The target is a SnoaL-like domain-containing protein from Sordariales, possibly just one domain of it: MRFFSTLTFAAAASAAAIGTTTIKRNGLDVRVSTEPKKCLCKADVDELVDAYVTILSASAWDPENEKYIHDDFLDVSDSINTLIPPAGLPLGNPIFNKETFIQHQIDQPDNLPVVIEKLGPWNCNGISFVWTATFKKFGGQEEKRVRGITILETAKVGEQWQIKHIDVEFNTINYLLAIGGSITRPGPPPA

The starting design is a 64-residue minibinder: SKQTYPPVYDPIRDLIFNIEWHKDEKTGESYYKLTVYDLKTGKTKEHYLKTFWDLLQKFLEYQR

Backbone model:
């Protein structure tokens, strides 16, 4: 079922020659978009969620999956930012752009056993879902179950829906332990 | 360099971390450069790491 969205931005003035027209309103020339709004359907949603799972769970990068990655791609995760340095990278800092994301998958694929727990709300250009992965890597001593929530911003380029922005957050403590990190919890209160 | 990250301060160890990702367009070789500045001594240490996972593992070593 499609929800009407009233919050899409009009095309910029530099696009005025394509997909826009000029109308009179209150004696002023006003430039408006004449391009039909492109919205995800359920099949598009399923395709992009499958693409996300495929890329994150693969043991090797498949170059055919680049078709799902928008040229302006960003991967944002404060869960990852807090793993890197002792104090964490600033909130909202992108971990990867398109080039670094693909190179990451080439160099050492995530190979995470991602399972979709449920599809969340989706709209004209956004998708949300809950996933789990149970794994260990590197110096991890036991498998840890990590549950995460991902939000995708998408765009259709030509006939292909693409992932433009990933916001992903997950159980960072279990992730850290799964890859060989450690934490110190507070001790019991003094007697 | 293709991607840079904001510097990060460790107030416990008095270290500053700087991360850069580099790729040589002619050879296709890429790496992360991690620069660690020790504010107590003024000394700098550089690490050249192939993968994002290598970078993450290096940070785990500094957390100890």
């Amino acid at each position: 079922m499609r929800f009407f969205s009233t919050l899409t931005f009009a095309a910029a003035a530099s696009a005025a020659a394509i997909g826009t027209t000029t109308i009179k309103r209150n004696g002023l020339d006003v430039r408006v978009s004449t391009e039909p709004k492109k919205c995800l359907c359920k099949a598009d949603v399923d395709e992009l969620v499958d693409a996300y799972v495929t890329i994150l769970s693969a043991s090797a990068w498949d170059p055919e999956n680049e078709k799902y990655i928008h040229d302006d791609f960003l991967d944002v995760s404060d869960s990852i930012n807090t793993l890197i340095p002792p104090a964490g990278l600033p909130l909202g800092n992108p971990i990867f752009n398109k080039e670094t994301f693909i190179q990451h998958q080439i160099d050492q694929p995530d190979n995470l056993p991602v399972v979709i727990e449920k599809l969340g709300p989706w709209n004209c250009n956004g998708i949300s879902f809950v996933w789990t992965a149970t794994f260990k890597k590197f110096g991890g001593q036991e498998e840890k179950r990590v549950r995460g929530i991902t939000i995708l911003e998408t765009a259709k380029v030509g006939e292909q829906w693409q992932i433009k922005h990933i916001d992903v957050e997950f159980n960072t403590i279990n992730y850290l332990l799964a890859i060989g990190g450690s934490i110190t919890r507070p001790g019991p209160p003094p007697a | 360099s293709k991607q840079t990250y904001p510097p990060v301060y460790d107030p416990i160890r008095d270290l500053i971390f700087n991360i850069e990702w580099h790729k040589d367009e002619k050879t296709g070789e890429s790496y992360y450069k991690l620069t660690v500045y020790d504010l107590k001594t003024g000394k700098t240490k550089e690490h050249y790491l192939k993968t994002f996972w290598d970078l993450l593992q290096k940070f785990l070593e500094y957390q100890r």

The site on the target mixes greasy and polar surfaces. Helical I80 and L83 lead into a proline-rich loop that includes I84, P85, P86, L89 and P90. Nearby are a strand carrying I95, F96 and N97, and a more polar helix with E99, T100, Q103, H104 and D107, followed by Q108. Loop residues K137 and F138 complete the site, along with a stretch running from helical Y175, L176 and I179 into G180 and G181.

The binder meets this surface with its strands and its single helix. Every structure and binding effect here comes from computation, not from measurement. Each round makes one or more substitutions in the baseline, meaning the best design so far, and compares the variant with it.

## Round 1: L56A

Does L56A affect how the binder binds the target? Prediction: it doesn't appear to.

L56, on the binder's helix, rests against target I84. Alanine's methyl group only grazes that residue. Elsewhere, binder Q3 loses its hydrogen bond to the target's I95 backbone, K23 loses its bond to target Q103, and D10 comes off target P86. The design absorbs all this, which suggests that the leucine is not essential. The starting design remains the baseline.

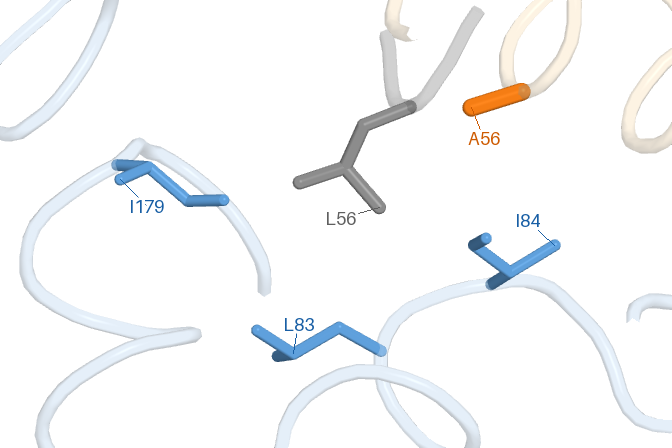
L56A near target L83, I84 and I179, with the old side chain in gray, the new one in orange and target residues in blue. In every panel, a dashed line is a polar contact in that particular model; the text follows the consensus of the predictions, so the two can differ.

## Round 2: Q3Y

Is the Q3Y variant worth pursuing for binding? Prediction: yes, it binds better.

On the binder's first strand, Q3 hydrogen-bonds to target T100 and to the backbone of P94 and I95, and also leans on T100. Tyrosine trades those bonds for packing against N97 and T100. Exposed hydrogen bonds compete with water and may be worth less than they look, though the contacts alone don't establish why the trade pays. Q3Y joins the baseline.

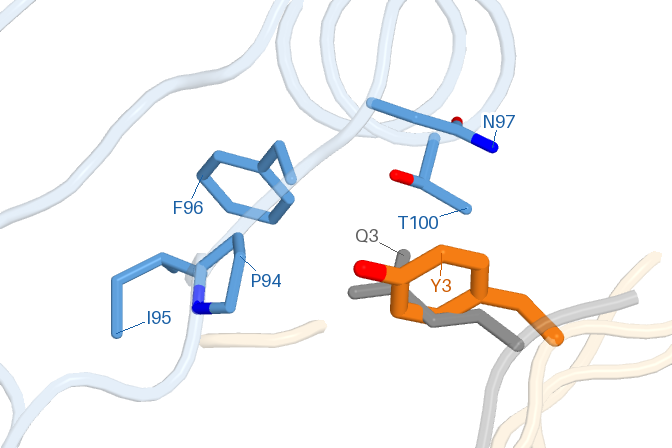
Q3Y beside target P94, I95, N97 and T100.

## Round 3: F52H/L60H

Does F52H/L60H reduce the binder's affinity for the target? Prediction: yes, and by a lot.

Both positions are on the binder's helix. F52 sits against target I80, I95 and F96, while L60 lies on target G181. With the histidines in place, the complex has no reliable modelled arrangement. Putting polar rings where greasy side chains were is a plausible cause, but this round cannot divide the blame between them. The baseline keeps F52 and L60.

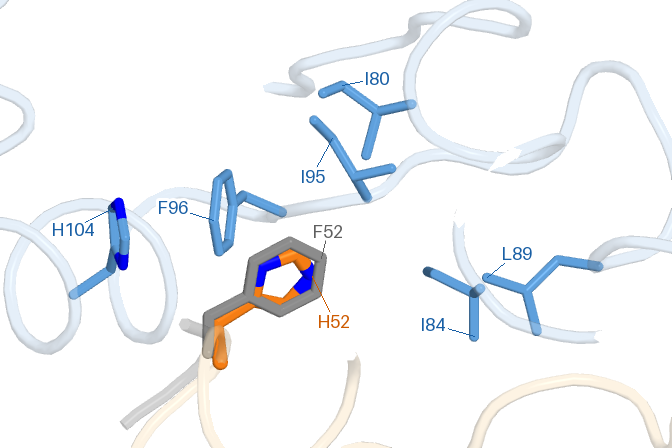
F52H among target I80, I84, I95, F96 and H104.

## Round 4: D54E

What effect does D54E have on binding? Prediction: a neutral one, with binding essentially unaltered.

D54, on the binder's helix, only brushes target Q108. Glutamate keeps the negative charge, adds a methylene group and makes no lasting contact with the target. A conservative change at the rim apparently has little to gain or lose. D54 stays.

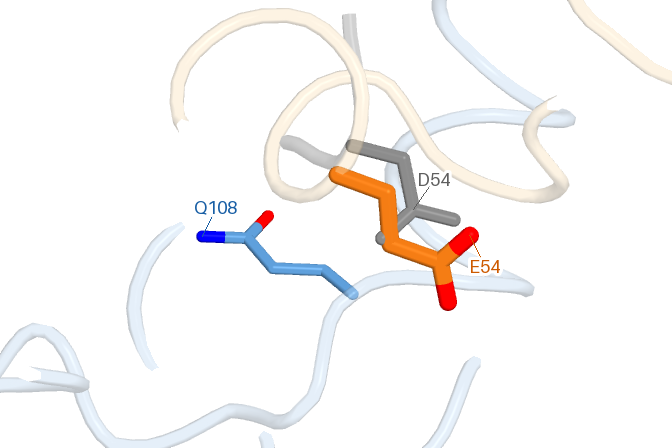
D54E near target Q108.

## Round 5: Y32T

Does Y32T change how the binder holds the target? Prediction: it seems to, as binding weakens.

Y32, on the binder's fourth strand, just reaches target F96, and the shorter threonine has no consistent contact. So faint a touch hardly explains the loss. The ring may also support neighbouring binder side chains that meet the target. The baseline retains Y32.

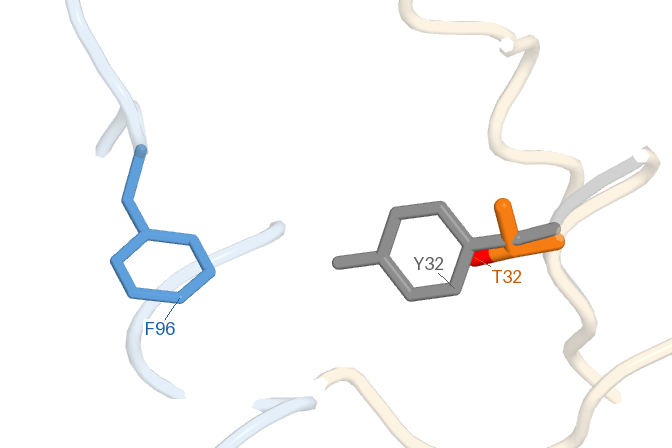
Y32T near target F96.

## Round 6: K23Y

Is K23Y worth taking further? Prediction: no, it binds worse.

From the binder's third strand, K23 hydrogen-bonds to target Q103. Tyrosine gives up that bond and only skims E99 and Q103. A flexible, positive side chain probably suits this polar patch, with its acidic E99, better than a stiff ring does. The bond itself may not be the whole story, since it also disappears in round 1 at no apparent cost. K23 stays.

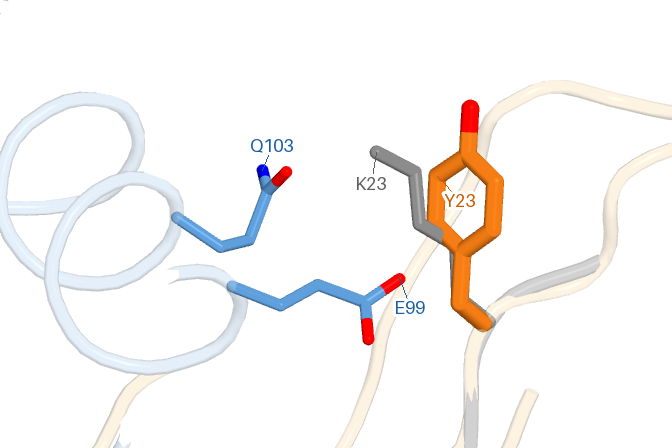
K23Y beside target E99 and Q103.

## Round 7: Y9M/S30L

Does Y9M/S30L lower affinity for the target? Prediction: yes, it lowers it sharply.

On the binder's second strand, Y9 grazes target P86, and methionine is similarly slight against P86 and A87. On the fourth strand, S30 lies against target Q103, as does its leucine replacement.

The clearer changes are elsewhere. Binder K23 loses its hydrogen bond to target Q103, and binder T51 loses both its bond and its packing with target Q108, although L56 gains a contact with target I179. The bulkier leucine may crowd this polar edge, but neither substitution is tested alone. Both are dropped.

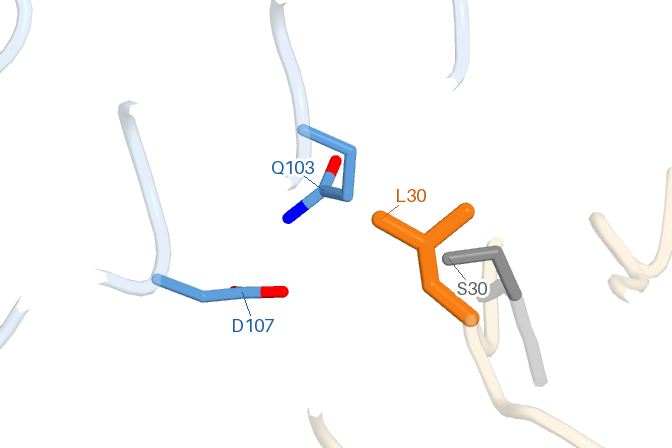
S30L beside target Q103 and D107.

## Round 8: F52L

How would you characterise the effect of F52L? Prediction: unfavourable, because binding suffers.

Leucine preserves the binder helix's contacts with target I95 and F96 but no longer reaches I80. Next door, binder W53 loses its packing on target H104 and D110 and its hydrogen bond to the Q108 backbone. A new contact between binder Q63 and target P86 doesn't compensate.

Being hydrophobic is evidently not enough here. Phenylalanine's larger, flat ring probably fills the space better and helps seat W53. The baseline keeps F52.

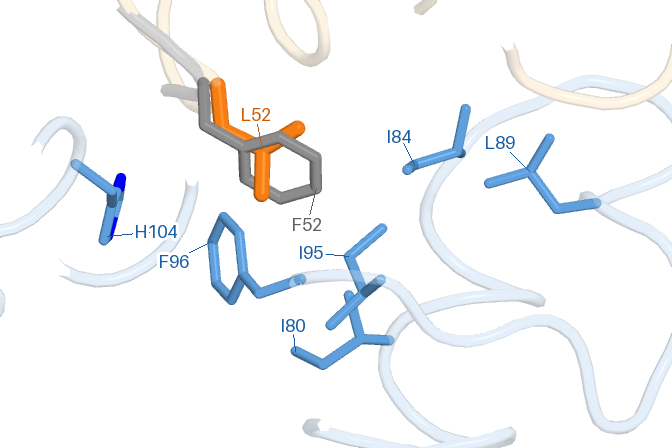
F52L among target I80, I84, I95, F96 and H104.

## Round 9: Y3N

Does Y3N make a difference to binding? Prediction: apparently not.

Binder Y3 packs against target N97 and T100, whereas asparagine only brushes them. That qualifies round 2: if a small amide does about as well as tyrosine, the ring's packing is unlikely to be the full reason for the earlier gain. The contacts don't reveal why glutamine is the less favoured residue. Y3 remains in the baseline.

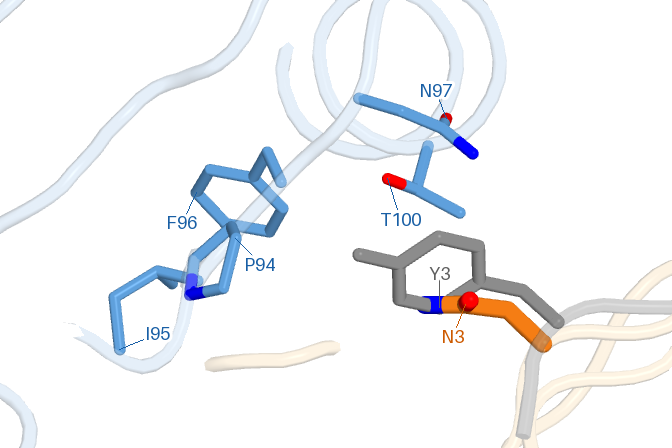
Y3N beside target P94, I95, N97 and T100.

## Round 10: F52Q/W53D

Is the F52Q/W53D variant a useful direction for binding? Prediction: no, it binds less well.

On the binder's helix, glutamine at 52 keeps target F96 and picks up H104, but lets go of I80 and I95. W53 spans target H104, Q108, D110, F138 and Y175 and bonds to the Q108 backbone. Aspartate keeps only Q108 and F138 from that set, hydrogen-bonding to Q108 and adding a salt bridge to target K137. Further away, binder V8 gains target P85 and binder F17 gains P85 and P86, while binder Q63 loses P85.

The new polar contacts look attractive, but they probably cannot repay the loss of so much aromatic surface. The separate cost of W53D is unknown, and neither substitution is kept.

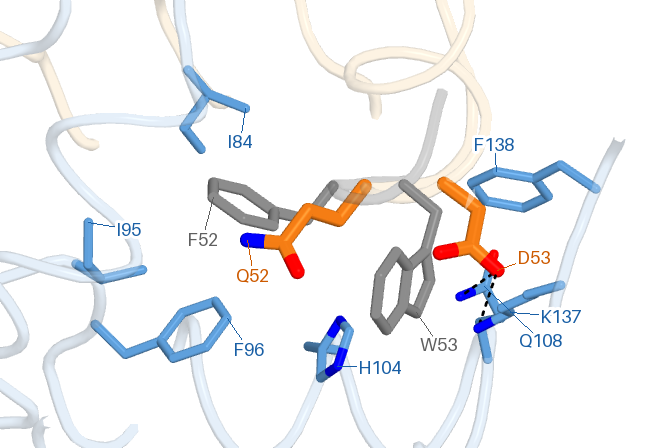
F52Q/W53D with target I95, F96, H104, Q108, K137 and F138.

## Round 11: H22Q/L60I

Does H22Q/L60I reduce the binder's affinity? Prediction: no, it raises it.

Position 22, on the binder's third strand, has no persistent target contact as either histidine or glutamine. On the helix, L60 meets only target G181, but isoleucine spreads across L176, I179, G180 and G181.

Isoleucine branches closer to the backbone than leucine, and that shape may fit better against greasy side chains and the exposed backbone of glycines. This makes L60I the likelier contributor, though no variant separates it from H22Q. Both enter the baseline.

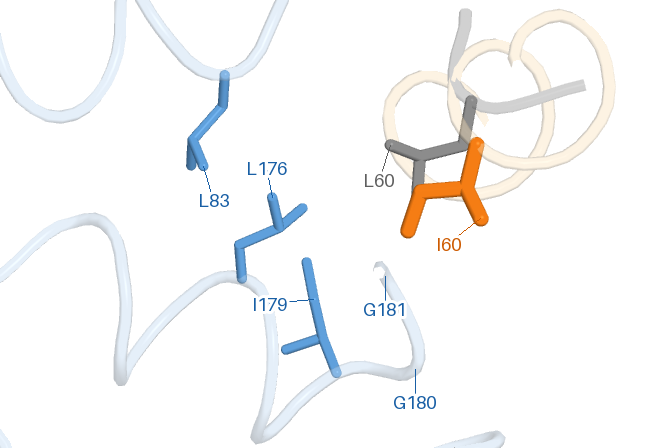
L60I near target L176, I179, G180 and G181.

## Round 12: L49F

What does L49F do to binding? Prediction: the effect is neutral, leaving it about the same.

Position 49 is on the binder's fifth strand, and neither leucine nor phenylalanine makes steady contact with the target. The added hydrophobic bulk seems to have nothing across the interface to work on. L49 stays.

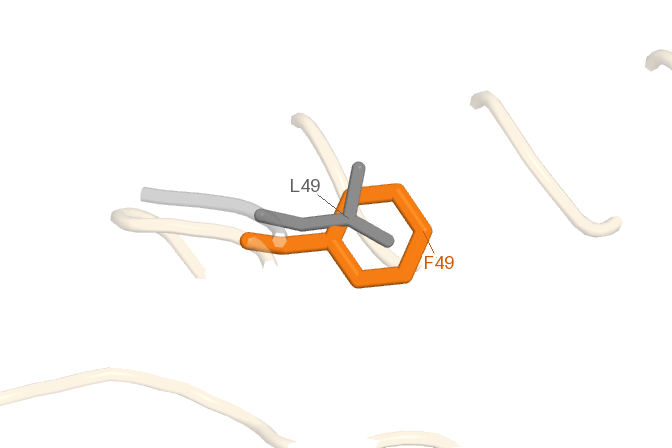
L49F, with no target residue close enough to be drawn.

## Round 13: W21S

Does W21S alter the way the binder binds? Prediction: it seems to, with binding weakening drastically.

W21, on the binder's third strand, lies across target E99, T100 and Q103. With serine, no dependable bound pose emerges. These target residues are polar, but their side chains contain carbon that a broad indole ring can cover. Serine is probably far too small to do that job. The baseline keeps W21.

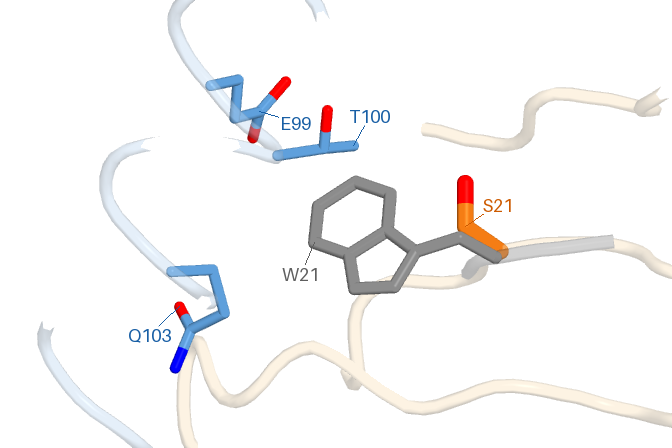
W21S, laid onto the baseline's pose, beside target E99, T100 and Q103.

## Round 14: H47Y

Is H47Y worth pursuing? Prediction: yes, binding improves.

Neither histidine nor tyrosine at this position on the binder's fifth strand is in steady contact with the target. The visible change is elsewhere, where binder F17 gains packing against target P86. Tyrosine may steady the binder's sheet or nudge its neighbours, but direct contacts don't explain the result. H47Y is carried forward.

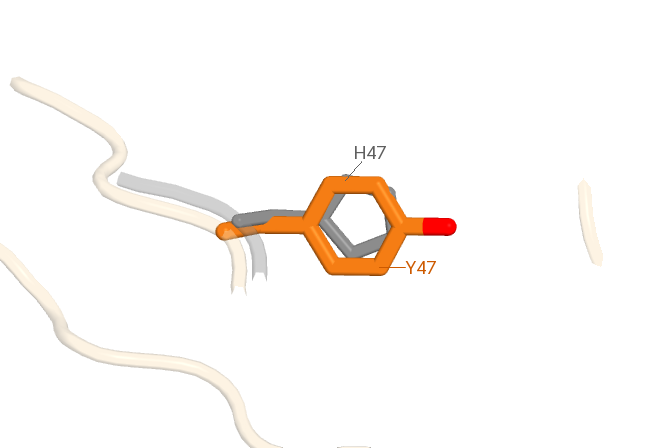
H47Y, with no target residue near enough to be shown.

## Round 15: W21E

Does W21E cost the binder affinity? Prediction: yes, a great deal.

Binder W21's cover over target E99, T100 and Q103 is removed, and again the complex cannot be placed with confidence. Glutamate could be repelled by E99, but uncharged serine also fares very badly. The simpler inference is that both variants miss tryptophan's large, flat surface. W21 stays.

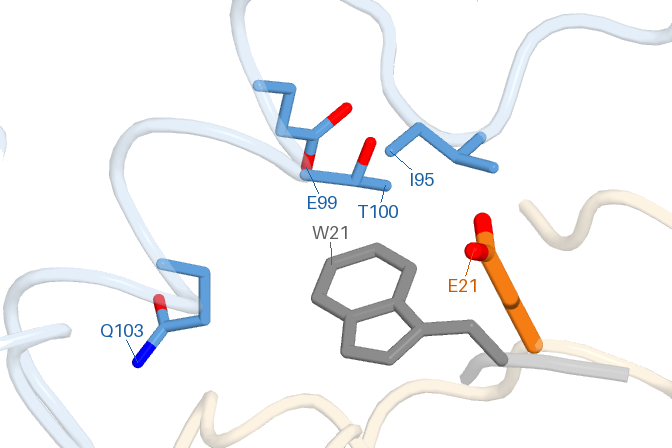
W21E near target I95, E99, T100 and Q103.

## Round 16: V8F

What is the effect of V8F on binding? Prediction: unfavourable, as binding declines.

In the baseline, V8 on the binder's second strand nestles against target P85, G88 and L89. Phenylalanine keeps P85 and L89, loses G88 and reaches I84 and P86. Wider reach need not mean a better fit: this proline-rich loop may have trouble accommodating the ring, and valine is naturally suited to a strand. V8 is retained.

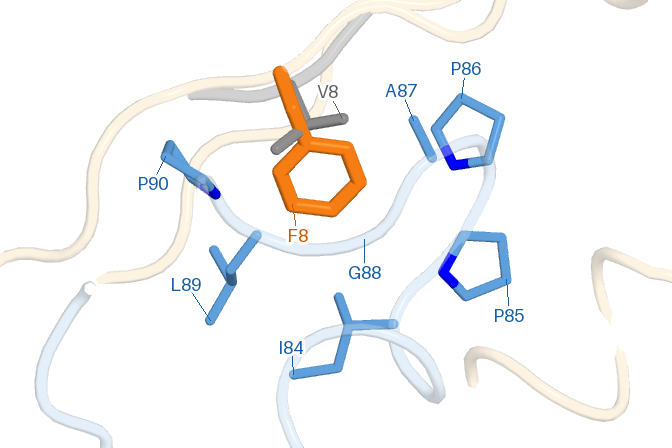
V8F against the target loop from I84 to P90.

## What this target wants

The best design overall is the baseline from round 14, carrying Q3Y/H22Q/H47Y/L60I: SKYTYPPVYDPIRDLIFNIEWQKDEKTGESYYKLTVYDLKTGKTKEYYLKTFWDLLQKFIEYQR

It is predicted to bind far better than the starting design, and its interface is modelled with confidence.

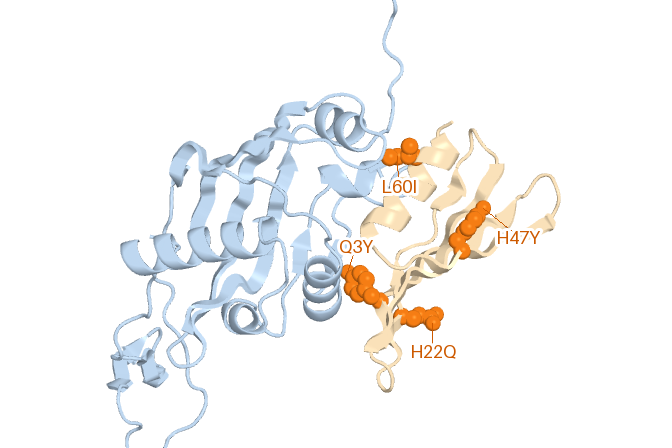
The whole final complex, with the target in pale blue, the binder in pale orange and side chains that differ from the start as orange spheres.

The predictions favour large aromatic side chains at the heart of the interface. Binder W21 covers target E99, T100 and Q103. In the final model, binder F52 sits against target I80, I84, F96 and H104, and binder W53 against H104, K137, F138 and Y175. The case for W21 and F52 rests on single substitutions, while W53 is only changed together with F52.

Around these, shape appears to matter more than size. The predictions favour compact valine at binder position 8, against the target's proline-rich loop, and isoleucine at 60, against target L176, I179 and the adjoining glycines, with the caveat that it arrives alongside H22Q. Binder Y5, F17 and F59 also pack on that proline-rich loop, but are untested.

At the binder's edges, the predictions favour lysine at 23, tyrosine at 32 and 47, and tyrosine or asparagine at 3. Positions 49, 54 and 56 tolerate the substitutions tried. The changes to avoid are small or polar replacements for the central aromatics, rings at 8 or 23, and the Y9M/S30L pair.